Researcher: The target is a phage tail assembly protein from Pseudomonadota, possibly a single domain of it: MNLNDNNDPGVIDVTPKPSSAPNNAAGEVTLDTPVQRGSQTITKVVVRKPRSGELRGTSLSALMQMDVIALTMVLPRVTVPTLTKPEIEALEPSDLAQLGAEMVNFLLPSADRIPASQST

The starting binder is a nanobody: ELQLVESGGGLVQAGGSLTVSCAASGRPLILYDVGWSRQAPGKERELVAYIYAFDIIEYADTVKGRFTISRDNAKNTLYLQMNSLKPEDTAMYYCAAQPISRRDLYYWGQGTQVTVSG

The two are predicted to dock like this:
């Protein structure tokens, strides 16, 4: 994660910014390190809302704790474009965390979710 | 909405110890990078200690070995254990959170004062 700002390592920006609309669509992540597929470069990935059958092979408890094995199992089923398991396993930890947080957000009751596009 | 309330600040002698706490409500902390920053009068706010996703922890060089950050996800609470306190640790300590995926949002509480005398 880049609390030090994406382009200024070590610069401490702990000043509160006024809340405004988030800069991403629901479930959308802009990867810090894009995924390469031959000549293609995947820079943005959307995590869509999982259906219950797509959680098979793991548990809600593991997913809610952002367990890496659980995330690696489920994310290939719910990413658009689909990221393969090897591609998920090759992600930088910050990118895996962003995808995982979006998925876990969908697992919360709707009242508890972080909103997708508006500052509220 | 995420709300953060710090507590546990106070006056302590140099060489002493203190724990400050940050109670979070409204959202689970697991979705956030969370940590502590501090601001002394007349100085810029600085990072003290942060927990990132997958329990990656970073400390400011000035507090390494003396401070320990921890999080209890079941209680939705963040802690900072401060040992071997020095007068230069005197500051307002703020709990801060930034969503792991939504970096334009930033939350913090009102702060808790830590004063180290001696």
């Amino acid at each position: 994660m880049n609390l030090n700002d994406n382009n200024d390592p070590g610069v401490i920006d702990v000043t509160p910014k006024p809340s405004s609309a988030p800069n991403n669509a629901a479930g959308e992540v802009t990867l810090d390190t894009p995924v390469q597929r031959g000549s293609q470069t995947i820079t943005k990935v959307v995590v869509r809302k999982p259906r219950s059958g797509e959680l098979r092979g793991t548990s809600l408890s593991a997913l809610m704790q952002m367990d890496v094995i659980a995330l690696t199992m489920v994310l290939p089923r719910v990413t658009v474009p689909t990221l393969t398991k090897p591609e998920i396993e090759a992600l930088e930890p910050s990118d895996l965390a962003q995808l995982g947080a979006e998925m876990v957000n969908f697992l919360l009751p709707s009242a508890d979710r972080i909103p997708a596009s508006q500052s509220t | 909405e995420l709300q953060l309330v710090e507590s546990g600040g106070g006056l302590v002698q140099a060489g002493g110890s203190l724990t400050v706490s940050c109670a979070a409500s409204g959202r689970p902390l697991i979705l956030y990078d969370v940590g502590w920053s501090r601001q002394a009068p007349g100085k810029e706010r600085e990072l003290v200690a942060y927990i990132y996703a997958f329990d990656i922890i970073e400390y400011a060089d000035t507090v390494k070995g003396r401070f320990t950050i921890s999080r209890d996800n079941a209680k939705n609470t963040l802690y900072l254990q401060m040992n071997s306190l020095k007068p230069e640790d005197t500051a307002m300590y703020y709990c801060a959170a930034q969503p792991i995926s939504r970096r334009d949002l930033y939350y913090w509480g009102q702060g808790t004062q830590v004063t180290v005398s001696g």

How does it sit on the target?

Modeller: The structures and binding changes are all computed predictions, not measurements. Numbering runs sequentially along each chain, without an antibody scheme.

Of the binder's three recognition loops, CDR1 gathers around target Ile114. CDR2 sets Phe54 into a hydrophobic patch formed by target Met66, Val68, Leu71, Pro93, Leu96 and Ala97. CDR3 lays Ile100, Ser101 and Arg102 along the target helix bearing Glu102, while the framework meets the target's N-terminal stretch around Val14.

Researcher: Taking that design as the reference, does Arg103 to Tyr disrupt the binder's association with the target?

Modeller: No, predicted association is essentially unaffected. This CDR3 arginine forms a salt bridge with target Asp32 and touches target Met1. In a shifted pose, tyrosine only grazes target Ser19 and Ala21, which suggests that the salt bridge is dispensable. The reference keeps Arg103.

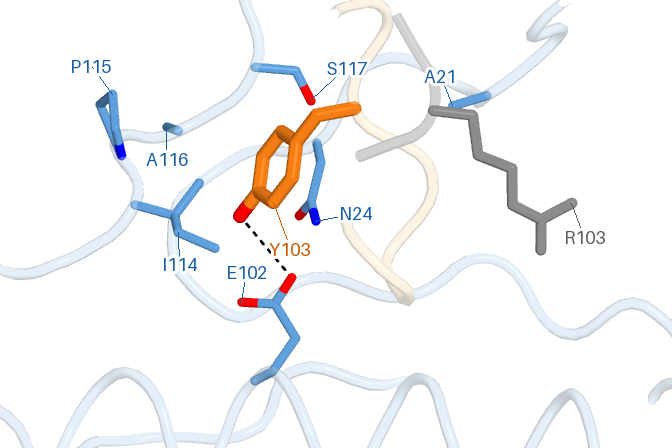
Arg103 to Tyr near target Ala21, Glu102 and Ile114, with the old binder laid onto the new pose, the old side chain gray, the new one orange and target residues blue. In every panel, a dashed line is a polar contact in that particular model; a bond that most other predictions lack is treated as absent in the text.

Researcher: Does Tyr106 to Leu favour binding or disfavour it?

Modeller: It favours predicted binding. The CDR3 tyrosine skims target Leu3 and the stretch from Asp13 to Pro16, whereas leucine settles against target Val14. A smaller aliphatic side chain may fit that nonpolar neighbour better. The pose also moves, bringing binder Pro99 onto target Ile114 and breaking the salt bridge between binder Arg102 and target Glu102, so the cause need not be local. This variant becomes the reference.

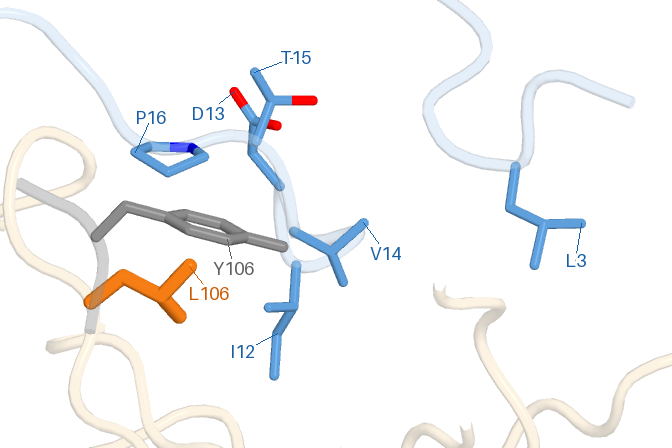
Tyr106 to Leu, with target Leu3 and Ile12 through Pro16.

Researcher: Would you expect Gln98 to Arg to push the binder's affinity up or down?

Modeller: Neither direction, by the prediction. Glutamine at this CDR3 position rests against target Ile12, while arginine only brushes target Asp13 and Lys17. Binder Arg102 regains its salt bridge with target Glu102 as the pose adjusts, but no net benefit appears, and Gln98 stays.

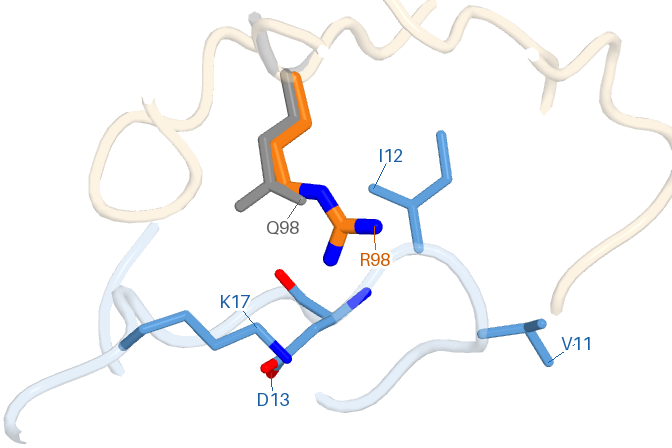
Gln98 to Arg, with target Val11, Ile12, Asp13 and Lys17.

Researcher: For the Ser101 to Lys variant, what is the direction of any change in binding?

Modeller: Downward: modelled binding deteriorates sharply. This CDR3 serine lies against target Gln98 and Glu102 and hydrogen bonds to the glutamate. The lysine variant cannot be placed reliably, so its contacts are unknown. Although a positive charge beside glutamate looks attractive, a long side chain may not fit so close to the helix. Ser101 is retained.

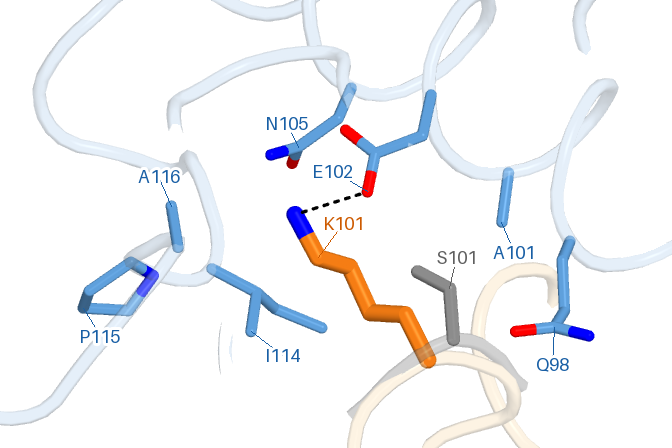
Ser101 to Lys, with target Gln98, Ala101, Glu102 and Asn105.

Researcher: What happens to affinity when Arg103 to Gly is introduced into the binder?

Modeller: Predicted affinity falls, so the reference stands. The salt bridge to target Asp32 goes, and glycine makes no lasting contact. In the altered pose, binder Pro99 also leaves target Ile114. Since tyrosine gives up the same bridge without penalty, a likelier cause is that glycine makes CDR3 too flexible.

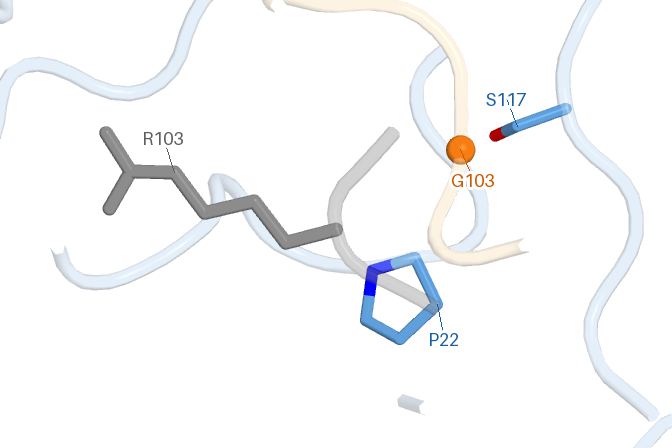
Arg103 to Gly near target Pro22 and Ser117, with the old binder laid onto the new pose.

Researcher: Does the Arg103 to Gln variant weaken or strengthen the association?

Modeller: It does neither in the model. Glutamine trades the bridge to target Asp32 for contact with target Ile114 and a hydrogen bond to the backbone of target Pro115. The binder repositions, and its Asp33 pairs with target Lys17. These gains may offset the losses, but the substitution is not carried forward.

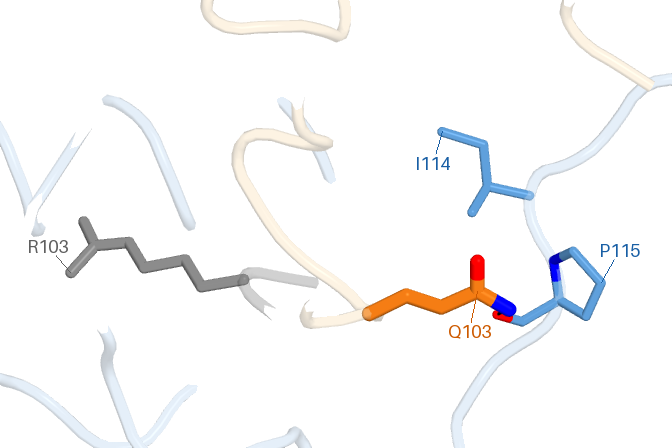
Arg103 to Gln near target Ile114 and Pro115, with the old binder laid onto the new pose.

Researcher: Does Tyr32 to Met disrupt the binder's association with the target?

Modeller: Yes, association is predicted to weaken. The CDR1 tyrosine leans on target Ile114, whereas methionine finds no stable partner, and binder Leu31 loses Ile114 too as the pose shifts. A rigid ring may hold this hydrophobic cluster together better than a flexible chain. Tyr32 stays.

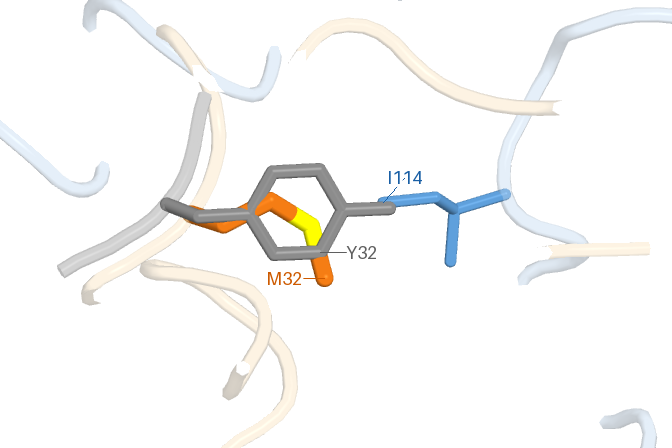
Tyr32 to Met, with target Ile114.

Researcher: Is binding favoured or disfavoured by Pro99 to Ala?

Modeller: Favoured, according to the prediction. The CDR3 proline sits against target Ile114, which alanine scarcely reaches, and the shifted binder loses the bridge from its Arg103 to target Asp32. The contacts therefore don't explain the gain, though removing proline's backbone constraint might let the loop settle more comfortably. Ala99 joins Leu106 in the reference.

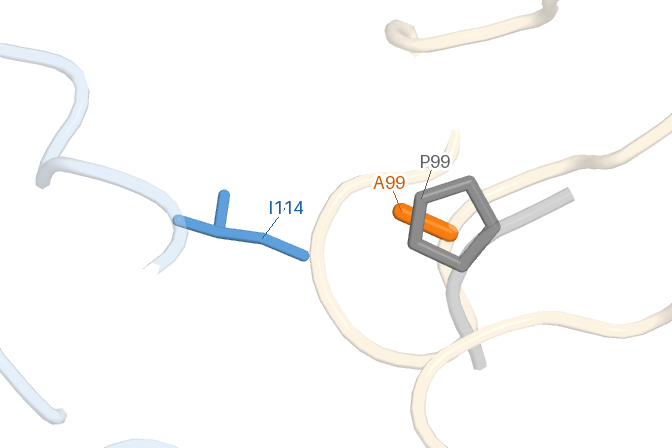
Pro99 to Ala, with target Ile114.

Researcher: I'd like your view on whether Arg27 to Tyr pushes affinity up or down.

Modeller: Computed affinity goes in neither direction. The CDR1 arginine touches target Ile114 and hydrogen bonds to the backbone of target Arg113. Tyrosine loses that bond but lies along target Asp112, Arg113 and Ile114 in an adjusted pose. Broader surface contact may compensate, as may the salt bridges regained by binder Arg102 and Arg103. The reference keeps Arg27.

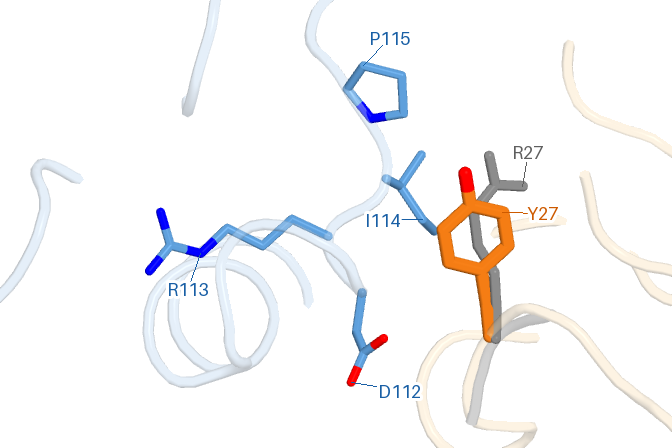
Arg27 to Tyr, with target Asp112 through Pro115.

Researcher: Which way, if any, does binding move for the Ala96 to Val variant?

Modeller: Upward: predicted binding improves. Neither residue, at the base of CDR3, keeps any contact with the target, so the effect is presumably indirect. Valine's branched side chain may brace the loop. The pose changes so that binder Tyr52 moves from target Val11 and Ile12 to target Pro16 and Lys17, and binder Tyr50 also reaches Pro16. The reference now carries Val96, Ala99 and Leu106.

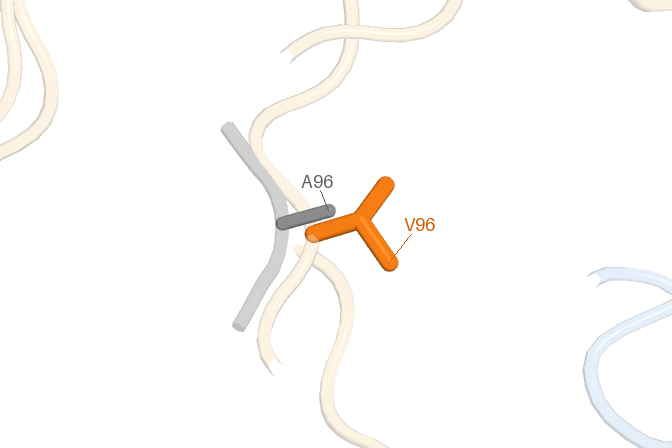
Ala96 to Val, with no target residue close enough to be drawn.

Researcher: On this reference, what happens to affinity when Gln98 to Arg is introduced?

Modeller: Modelled affinity holds steady, as in the earlier round. Binder Gln98 now lies against target Pro16 and Lys17 and hydrogen bonds to the lysine's backbone. Arginine meets target Asp13 instead, and the shift takes binder Tyr50 and Tyr52 off Pro16. This target stretch seems to accept alternative arrangements. Gln98 remains.

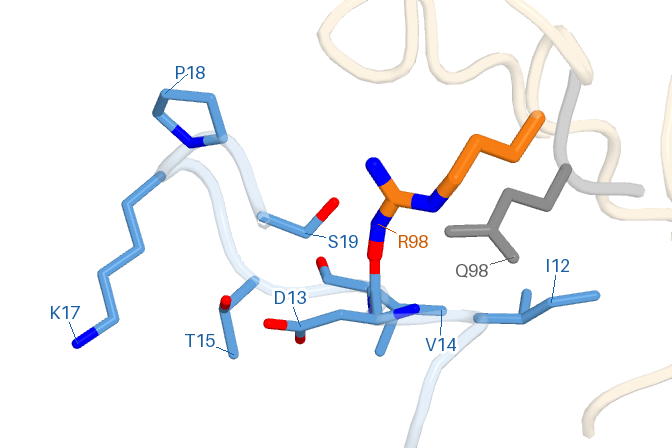
Gln98 to Arg, with target Asp13, Thr15 and Lys17.

Researcher: Does Arg103 to Trp weaken or strengthen the binder's association?

Modeller: It weakens it greatly in the prediction. Here arginine touches target Lys17 and Gln98 and again bridges to target Asp32. Tryptophan lies against target Lys17, Ser20, Ala21 and Pro22, while the pose moves and binder Ala53 parts from target Ala97. The bulky double ring may gain its contacts at the expense of the surrounding fit. It is not kept.

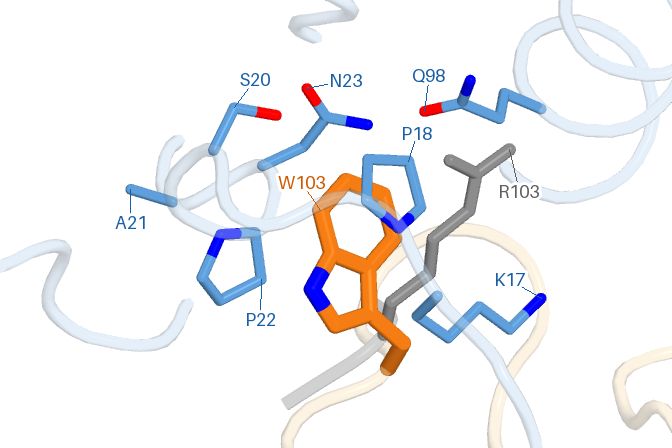
Arg103 to Trp, with target Lys17, Ser20, Ala21, Pro22 and Gln98.

Researcher: Is association disrupted by Arg102 to Tyr?

Modeller: Yes, computed association is weaker. This CDR3 arginine links two parts of the target, forming a salt bridge with helical Glu102 while touching Ile114 and hydrogen bonding to the Pro115 backbone in the C-terminal loop. Tyrosine keeps Ile114, hydrogen bonds to Glu102 and reaches target Pro22 and Asn24 in a shifted pose. That apparently cannot replace the charge pairing and backbone bond together, so Arg102 stays.

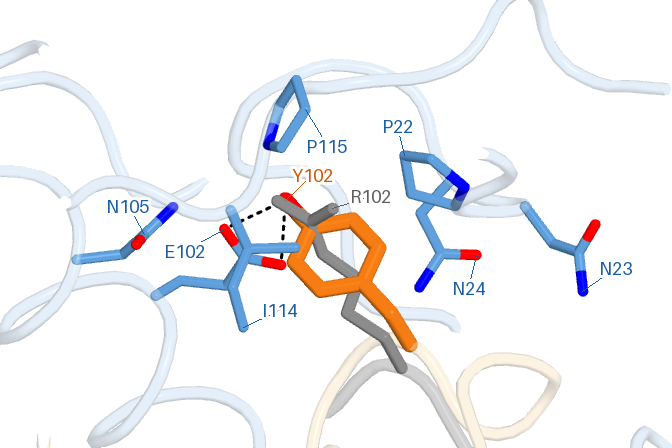
Arg102 to Tyr, with target Pro22, Asn24, Glu102, Ile114 and Pro115.

Researcher: Does Tyr52 to Ala favour binding or disfavour it?

Modeller: Neither, it seems from the model. The CDR2 tyrosine covers target Pro16 and Lys17, and alanine has no persistent contact. With the change in pose, binder Tyr50 loses Pro16 and binder Gln98 loses Lys17. These contacts appear to contribute little, which cautions against crediting them for the benefit of Val96. The reference is unchanged.

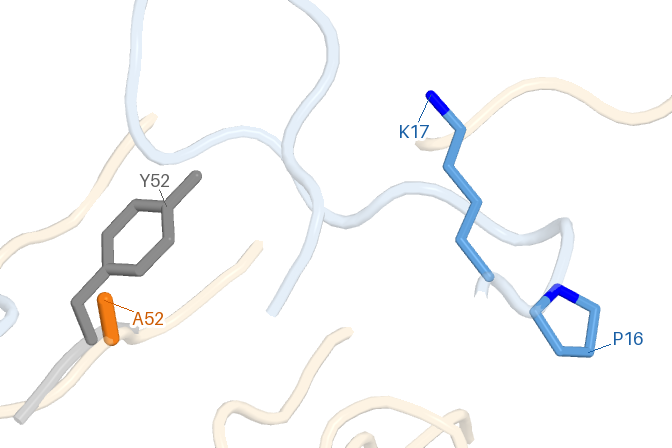
Tyr52 to Ala, with target Pro16 and Lys17.

Researcher: In your opinion, does Arg102 to Val push affinity up or down?

Modeller: Down, as predicted affinity goes. Valine is short and uncharged, making only glancing contact with target Glu102 and Ile114 as the pose shifts. Like tyrosine, it lacks both the salt bridge and the bond to the backbone of target Pro115, suggesting that this position needs arginine's combination of reach, charge and hydrogen bonding. Arg102 is retained.

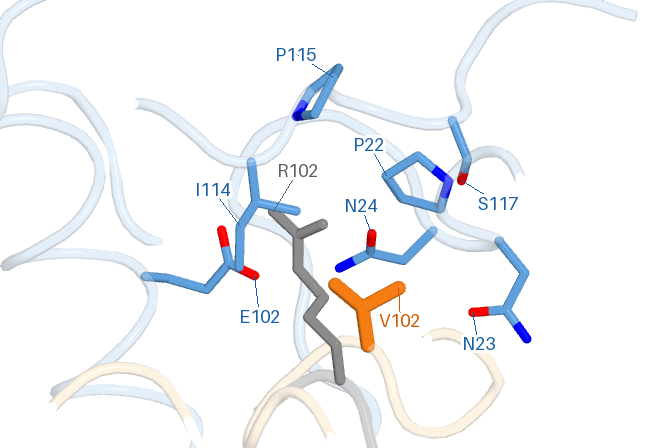
Arg102 to Val, with target Glu102, Ile114 and Pro115.

Researcher: For the Tyr32 to Phe variant, indicate the direction of any change in binding.

Modeller: No directional change is predicted. Phenylalanine rests on target Ile114 just as tyrosine does, although binder Leu106 loses touch with target Thr15. Set beside the methionine round, this suggests that the aromatic ring matters and the hydroxyl is optional. The reference keeps Tyr32.

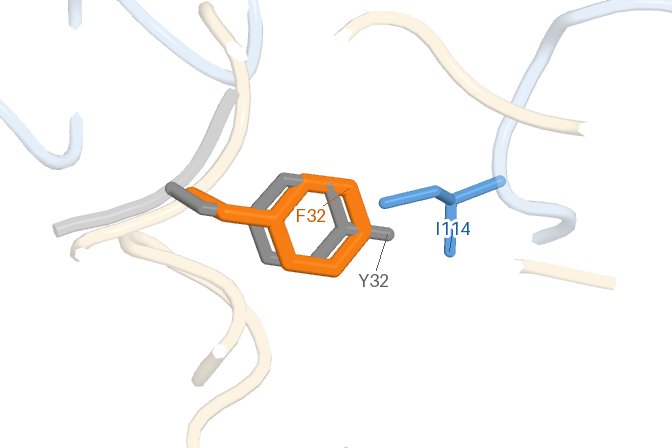
Tyr32 to Phe, with target Ile114.

Researcher: What happens to affinity with Ile100 to Tyr in the binder?

Modeller: Computed affinity falls steeply. The CDR3 isoleucine fits against Ala97, Gln98 and Ala101 on the target helix. Tyrosine keeps the alanines but exchanges target Gln98 for target Met66. Elsewhere, binder Ala53 loses target Ala97, and binder Gln98 loses target Lys17. A long ring with a polar tip probably suits this close nonpolar surface poorly. Ile100 stays.

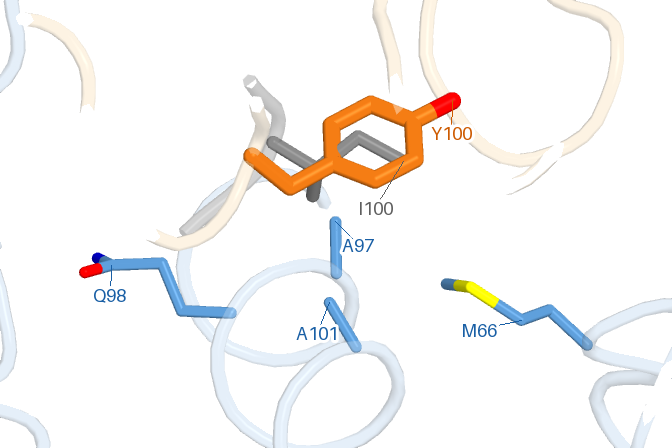
Ile100 to Tyr, with target Met66, Ala97, Gln98 and Ala101.

Researcher: Does the Pro28 to Tyr variant weaken or strengthen the association?

Modeller: It is expected to do neither. Both side chains at this CDR1 position contact target Leu108, and tyrosine adds a hydrogen bond to target Asp112. Meanwhile binder Tyr52 loses target Pro16, and binder Ala53 loses target Ala97. The changes may cancel, or the new bond may offer little over bonding to water. Pro28 remains.

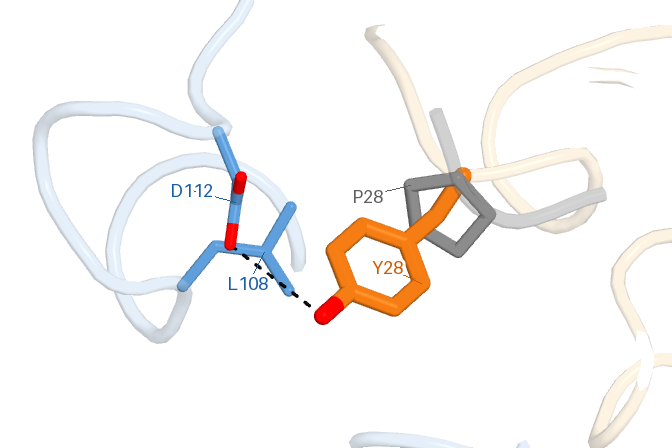
Pro28 to Tyr, with target Leu108 and Asp112.

Researcher: Which design ranks best overall?

Modeller: The one combining Ala96 to Val, Pro99 to Ala and Tyr106 to Leu. It is predicted to bind far better than the starting design, and its interface is modelled with confidence. Its sequence is: ELQLVESGGGLVQAGGSLTVSCAASGRPLILYDVGWSRQAPGKERELVAYIYAFDIIEYADTVKGRFTISRDNAKNTLYLQMNSLKPEDTAMYYCVAQAISRRDLLYWGQGTQVTVSG

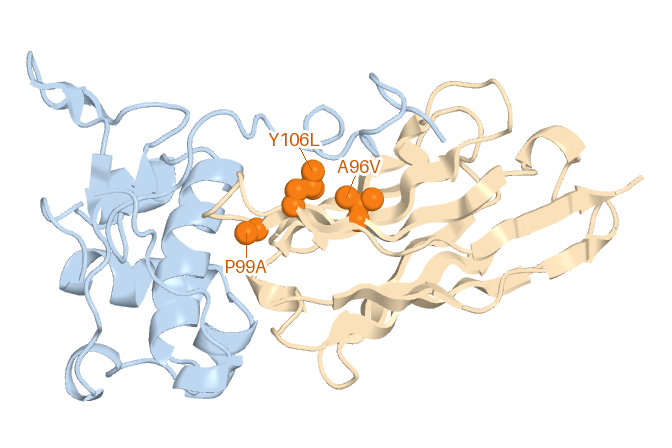
The whole final complex, with the target pale blue, the binder pale orange and the side chains of binder Val96, Ala99 and Leu106 as orange spheres.

Researcher: What does this target want from a binder?

Modeller: The predictions favour a close fit between CDR3 and the target helix from Ala97 to Glu102. On the binder, that means a compact hydrophobic side chain like Ile100, a small hydrogen bonding one like Ser101, and long, positive Arg102 reaching both target Glu102 and the Pro115 backbone. They also favour an aromatic ring at binder position 32 against target Ile114. Binder Leu31 and Phe54 make broad hydrophobic contacts, though no substitution tests their importance.

Around that core, the preferred binder residues are valine at 96, alanine at 99 and leucine at 106, perhaps because of how they seat CDR3. Binder positions 27, 28, 52 and 98 tolerate the replacements examined, and 103 accepts glutamine or tyrosine. The predictions argue against glycine or tryptophan at 103, methionine at 32, tyrosine at 100, lysine at 101, and tyrosine or valine at 102, even where the replacement reaches new parts of the target.